Scientist: The target is the ribosome silencing factor from Acholeplasma: MQLLQQTIEILEKINAQDITVYEFLEKSPFYDYFVVATVNERASQSAVGYFNETLKSSIKQVEGKGQTGWLLIDLGDIVVHLFGEKDREFYGFDKRFMELKKKI

The starting nanobody, numbered sequentially along its chain, is: QLQLVESGGGLVQAGGSLRLSCTASGSVLVMGWFRQGPGKEREFVAYIEVDLGPTYYADSVKGRFTISRDNAKNTLYLQMNSLKSEDTAVYYCAALDDDNPGRSVWGKGTRVTVSS

The two are predicted to dock like this:
Amino acid sequence: MQLLQQTIEILEKINAQDITVYEFLEKSPFYDYFVVATVNERASQSAVGYFNETLKSSIKQVEGKGQTGWLLIDLGDIVVHLFGEKDREFYGFDKRFMELKKKI
Amino acid sequence: QLQLVESGGGLVQAGGSLRLSCTASGSVLVMGWFRQGPGKEREFVAYIEVDLGPTYYADSVKGRFTISRDNAKNTLYLQMNSLKSEDTAVYYCAALDDDNPGRSVWGKGTRVTVSS
């Protein structure tokens, strides 16, 4: 899966932490993957620029830019959720999607 | 078992508006709309992530359709404005089951016909 690998590589470049992939594929008609990671303010502010460098044509939307502690990058089949540490815990994606976690 | 019931379909003139509803019988993670026009494959229209609230739209409906949700009623809405003949389709509600995240559920559909 080339788009997923590229997404993970970008997140590694910005030093995102706890990069976790939840795999839906044919189990969801909406998307194939959620990619969730923890970012600090610096990484959050730079993330869209890094995605634009290699995946610009794949970006459908970006939400939550700036100081919100949550950033969404919609790549169509892959939806990227970048959280501050406390915000990640609050929304609870890791608990909700535990059974769909892909080993990476 | 999680069930989805659509309503609100009907006949409407081009340029008009219509609102679809979909009520879920249980807890859902994501809800959305797909449609299938005559002689066409089923296509994505819009979806919403229930807790965070971000909405997603197909390019063909952006600016004309609005997806929203009443959490207390467990009901999804699709407000369709500036309707065109190419919006004619059976509209299906779909959801991901909160109690079984690897399971999707579909409604039976509601028919929308847009006349010239």

All the structures and outcomes we discuss are computed predictions, not measurements.

The first mutant is E49M. The binder's Glu49 hydrogen-bonds to target His81. What does methionine do?

Colleague: It is predicted to bind worse than the starting design, our baseline. Met49 lies against target Tyr31, Phe34, Leu72, Val79 and His81, but that packing apparently cannot replace the hydrogen bond.

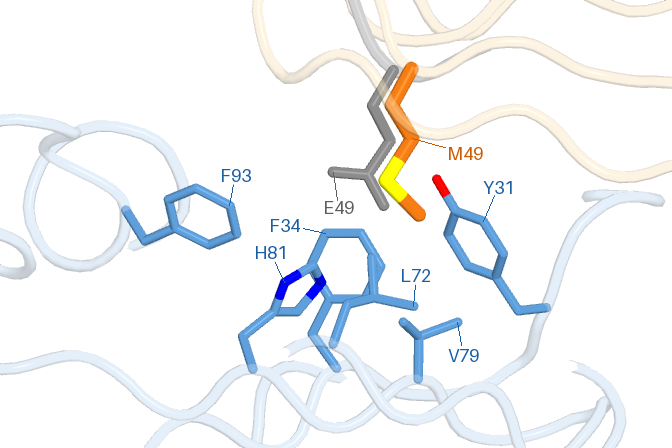
E49M is shown with the old side chain gray, the new one orange, and target Tyr31, Phe34, Leu72, Val79 and His81 blue. Throughout, dashed lines are the polar contacts of just the one model drawn; the description keeps to bonds found in a majority of the models.

Scientist: What about L52R? Leu52 sits among target Trp70, Phe83, Tyr91 and Phe93.

Colleague: That mutant is predicted to bind far worse. Arg52 cannot be placed reliably, perhaps because this aromatic pocket suits a charged group poorly.

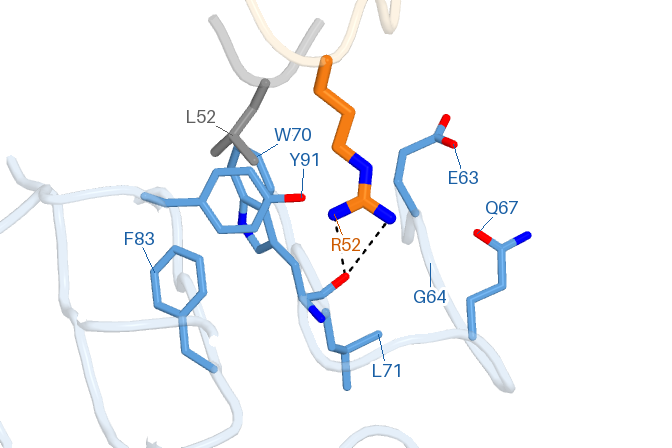
L52R is shown with target Glu63, Trp70, Phe83 and Tyr91.

Scientist: L52I/R103K changes the same pocket leucine, plus Arg103, which grazes target Lys27.

Colleague: Predicted binding is about the same, so the baseline stays. Ile52 reaches the same aromatic residues and Lys103 still grazes Lys27, consistent with both substitutions preserving the original chemistry.

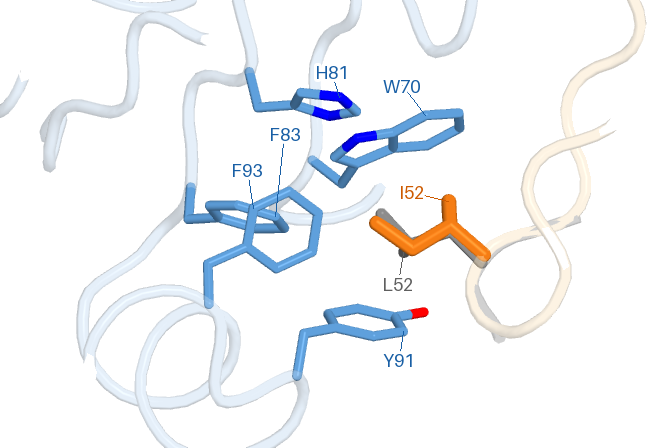
L52I appears with target Trp70, Phe83, Tyr91 and Phe93.

Scientist: And L52H, putting a ring where leucine meets those aromatics?

Colleague: It is predicted to bind far worse, and the position of His52 is uncertain. Histidine is probably too polar, or the wrong shape, to stand in for leucine.

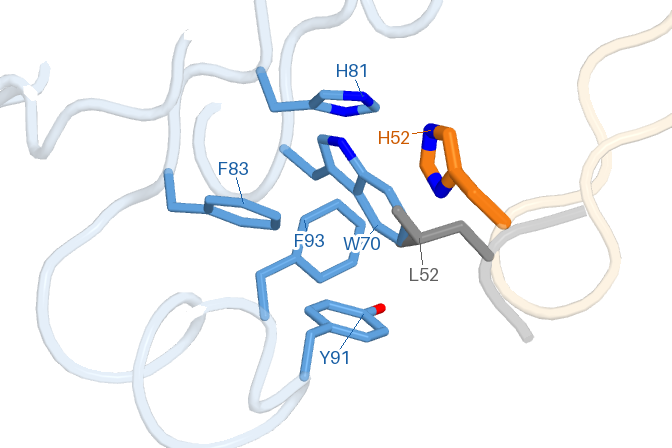
L52H appears with target Trp70, Phe83, Tyr91 and Phe93.

Scientist: The binder's Pro54 rests on target Trp70 and Leu72. How does P54I fare?

Colleague: The prediction is that it binds worse. Ile54 meets target Glu63 instead. Binder Glu49 loses its hydrogen bond, and Leu52 loses target Tyr91 and Phe93. Proline's rigidity may hold this loop in place.

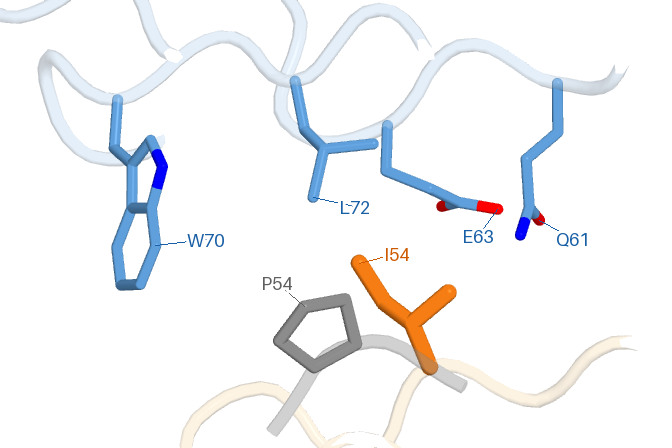
P54I is drawn with target Gln61, Glu63, Trp70 and Leu72.

Scientist: What about D51F/G102S? Asp51 forms a salt bridge with target Arg96 and packs against it, while Gly102 skims target Lys27 and Leu100.

Colleague: The pair is predicted to bind better and becomes the baseline. Phe51 lies against Arg96 without the salt bridge, Ser102 remains peripheral, and binder Pro101 gains contact with target Phe97. An aromatic ring can pair well with arginine, which may help, but neither substitution can be credited alone.

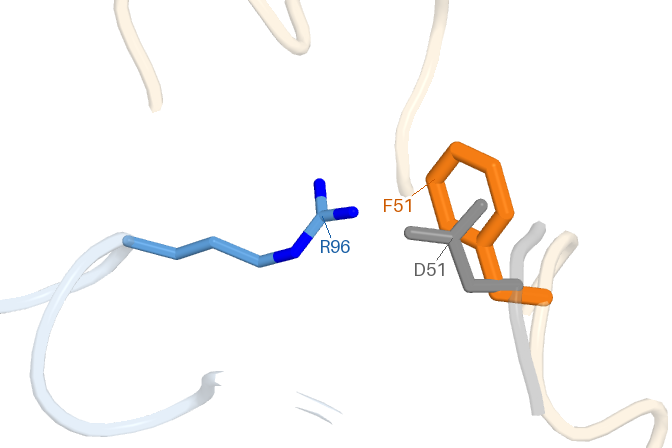
D51F is shown beside target Arg96.

Scientist: In this baseline, binder Asp98 has a salt bridge to target Arg96. What happens with D98L?

Colleague: Predicted binding is far worse. Leu98 packs against Arg96 and makes a backbone hydrogen bond to it, but the charge pairing is gone. Binder Leu52 also trades target Tyr91 and Phe93 for Leu72, suggesting the salt bridge helps seat the wider interface.

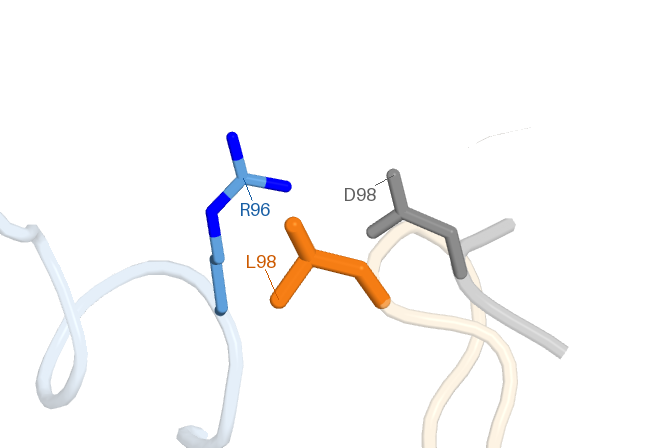
D98L is shown beside target Arg96.

Scientist: Binder Val30 touches target Phe30 and Tyr31. What does V30S do?

Colleague: This mutant is predicted to bind better, and it is carried forward. Ser30 keeps both contacts and adds a hydrogen bond to Tyr31. That plausibly outweighs the packing lost between binder Leu96 and target Phe30, and between binder Pro101 and target Phe97.

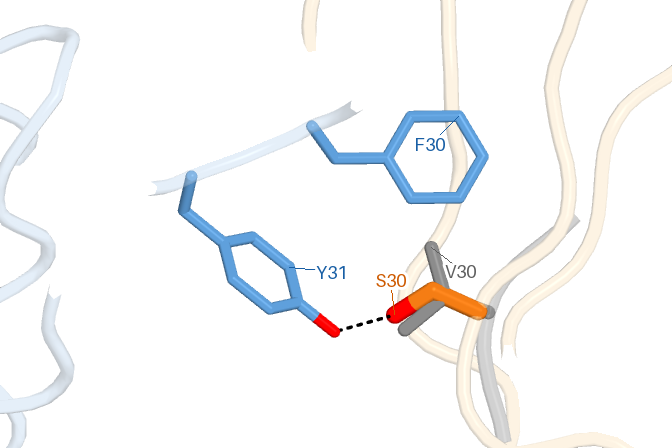
V30S appears with target Phe30 and Tyr31.

Scientist: S30T/L52G replaces that hydrogen-bonding serine along with the leucine in the aromatic pocket.

Colleague: Together they are predicted to bind far worse. Thr30 retains serine's contacts, but Gly52 makes no lasting contact, binder Glu49 loses its hydrogen bond, and Pro54 leaves target Trp70. Removing leucine is the likelier cause, though the two effects are not separated.

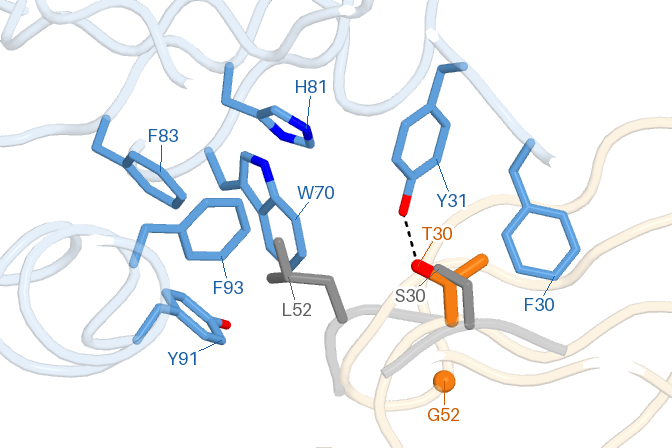
S30T/L52G appears with target Phe30, Tyr31, Trp70, Phe83, Tyr91 and Phe93.

Scientist: And S30M/P101N? Ser30 bonds to target Tyr31, while Pro101 only brushes target Phe24, Lys27, Arg96, Phe97 and Leu100.

Colleague: Against the baseline, it is predicted to bind far worse. Met30 extends its packing to target Phe34 and Phe97 but lacks the hydrogen bond, and Asn101 brushes only Lys27. The missing hydroxyl, the added bulk or a loop loosened without proline could each contribute.

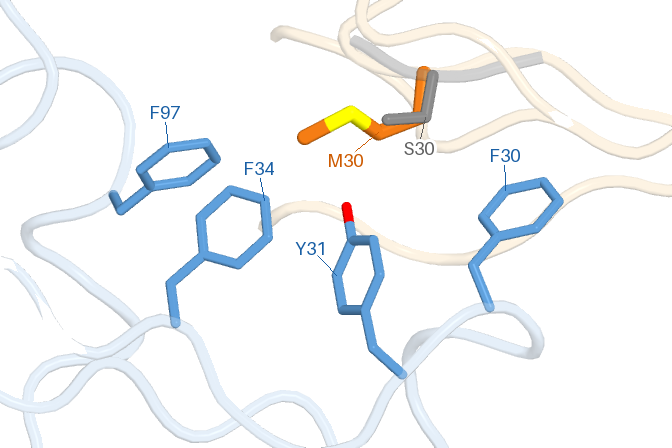
S30M is drawn with target Phe30, Tyr31, Phe34 and Phe97.

Scientist: What about S30N alone, with an amide where serine meets target Phe30 and Tyr31?

Colleague: It is predicted to bind worse. Asn30 keeps the packing and the hydrogen bond, so that bond is not the whole story. Binder Ala94 loses target Phe30 and binder Glu49 loses target Phe34, hinting that a larger side chain disturbs the fit.

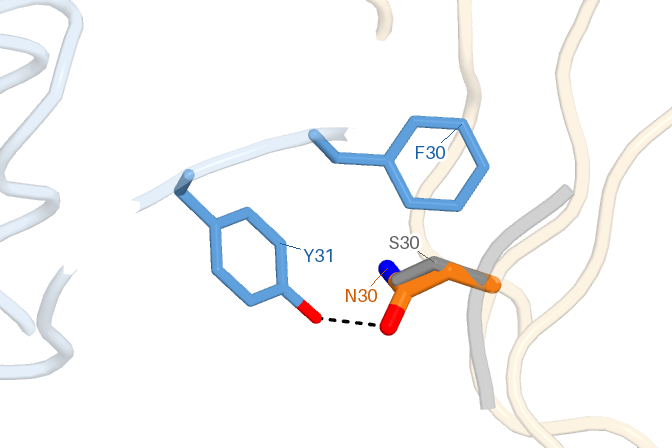
S30N is drawn with target Phe30 and Tyr31.

Scientist: L52S puts serine where leucine contacts target Trp70, Phe83, Tyr91 and Phe93. How does it compare?

Colleague: It binds far worse in the prediction. Ser52 reaches only Trp70, binder Pro54 loses that same residue, and the Glu49 hydrogen bond disappears. Serine seems too small and polar to fill the pocket.

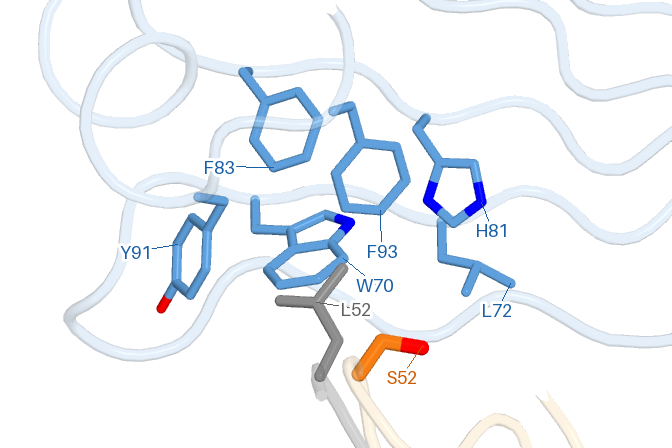
L52S is shown with target Trp70, Phe83, Tyr91 and Phe93.

Scientist: Binder Leu29 leans on target Arg96 and Phe97. What comes of L29F?

Colleague: The mutant is predicted to bind better and takes over as the baseline. Phe29 packs only against Phe97, and binder Glu49 loses contact with target Phe34. Pairing two aromatic rings may help, but the contacts alone don't explain the gain.

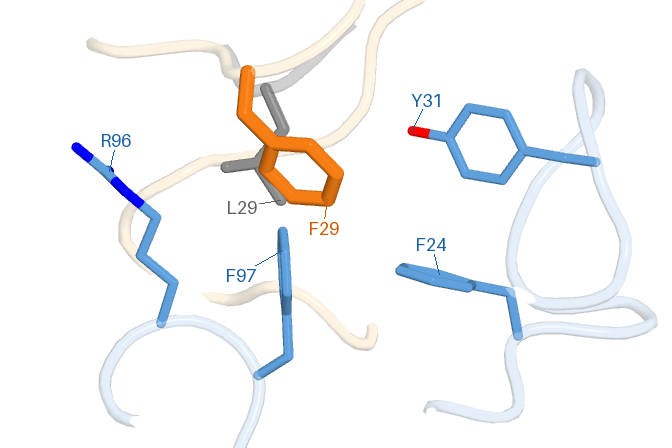
L29F is shown with target Phe24, Tyr31, Arg96 and Phe97.

Scientist: E49Q swaps the acid that bonds to target His81 for an amide of similar size.

Colleague: That is predicted to bind far worse. Gln49 only grazes target Tyr31, Phe34, Leu72 and His81, and binder Leu52 loses target Phe83. Since methionine also forfeits the hydrogen bond, the carboxylate itself probably matters.

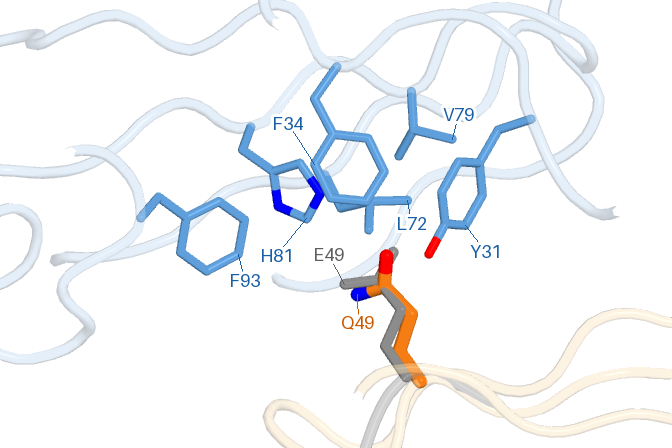
E49Q appears with target Tyr31, Phe34, Leu72 and His81.

Scientist: And P54M, where proline rests on target Trp70 and Leu72?

Colleague: Predicted binding is far worse. Met54 keeps Trp70 but exchanges Leu72 for target Glu63. Binder Glu49 loses its hydrogen bond, and Leu52 loses target Phe83 and Phe93. As with isoleucine, replacing proline seems to unseat its neighbors.

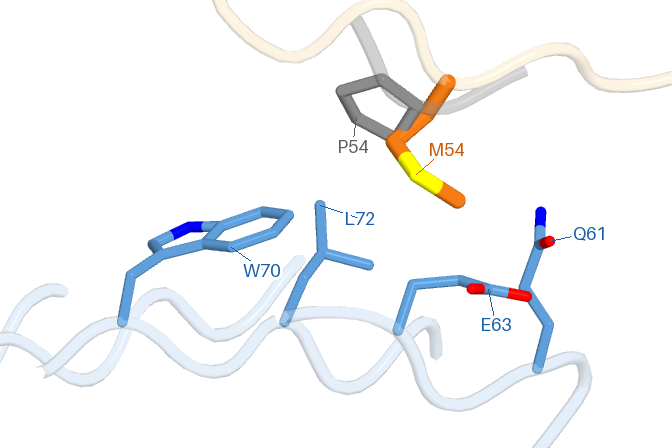
P54M appears with target Gln61, Glu63, Trp70 and Leu72.

Scientist: Binder Leu96 contacts target Phe24, Ser28 and Tyr31. What does L96E do?

Colleague: It is predicted to bind about equally well, so the baseline keeps leucine. Glu96 packs only against Ser28 and hydrogen-bonds to it, which may offset the lost aromatic contacts.

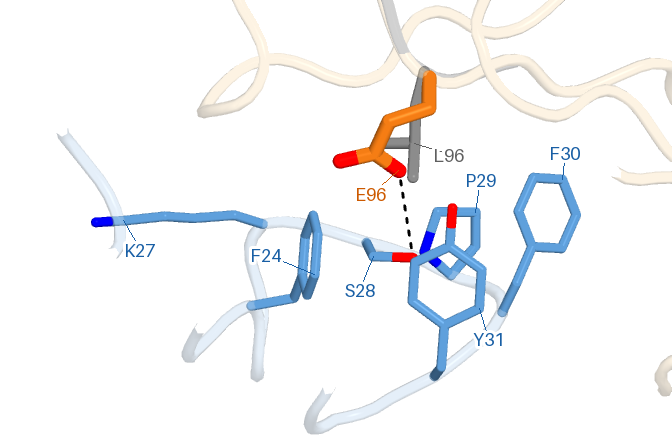
L96E is drawn with target Phe24, Ser28 and Tyr31.

Scientist: Which design is best overall?

Colleague: The one carrying L29F/V30S/D51F/G102S, predicted to bind far better than the start, with a confidently modelled interface: QLQLVESGGGLVQAGGSLRLSCTASGSVFSMGWFRQGPGKEREFVAYIEVFLGPTYYADSVKGRFTISRDNAKNTLYLQMNSLKSEDTAVYYCAALDDDNPSRSVWGKGTRVTVSS

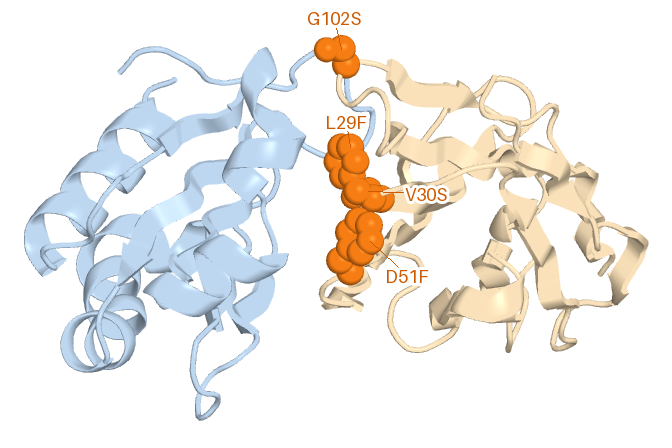
The final complex is shown with the target pale blue, the binder pale orange and the side chains that differ from the start as orange spheres.

Scientist: So what does this target want from a binder?

Colleague: The predictions favor a branched hydrophobic residue, leucine or isoleucine, at binder position 52, in the pocket formed by target Trp70, Phe83, Tyr91 and Phe93. Around it, they favor glutamate at 49 for target His81 and proline at 54 against target Trp70 and Leu72.

Elsewhere, they favor aspartate at 98 for target Arg96, a small hydrogen-bonding serine at 30 for target Tyr31, and phenylalanine at 29 for target Phe97. Binder Phe51 is supported only together with Ser102, and position 96 accepts either leucine or glutamate.

They argue against charged, polar or tiny residues at 52, neutral replacements for the acids at 49 and 98, giving up proline at 54, and probably extra bulk at 30.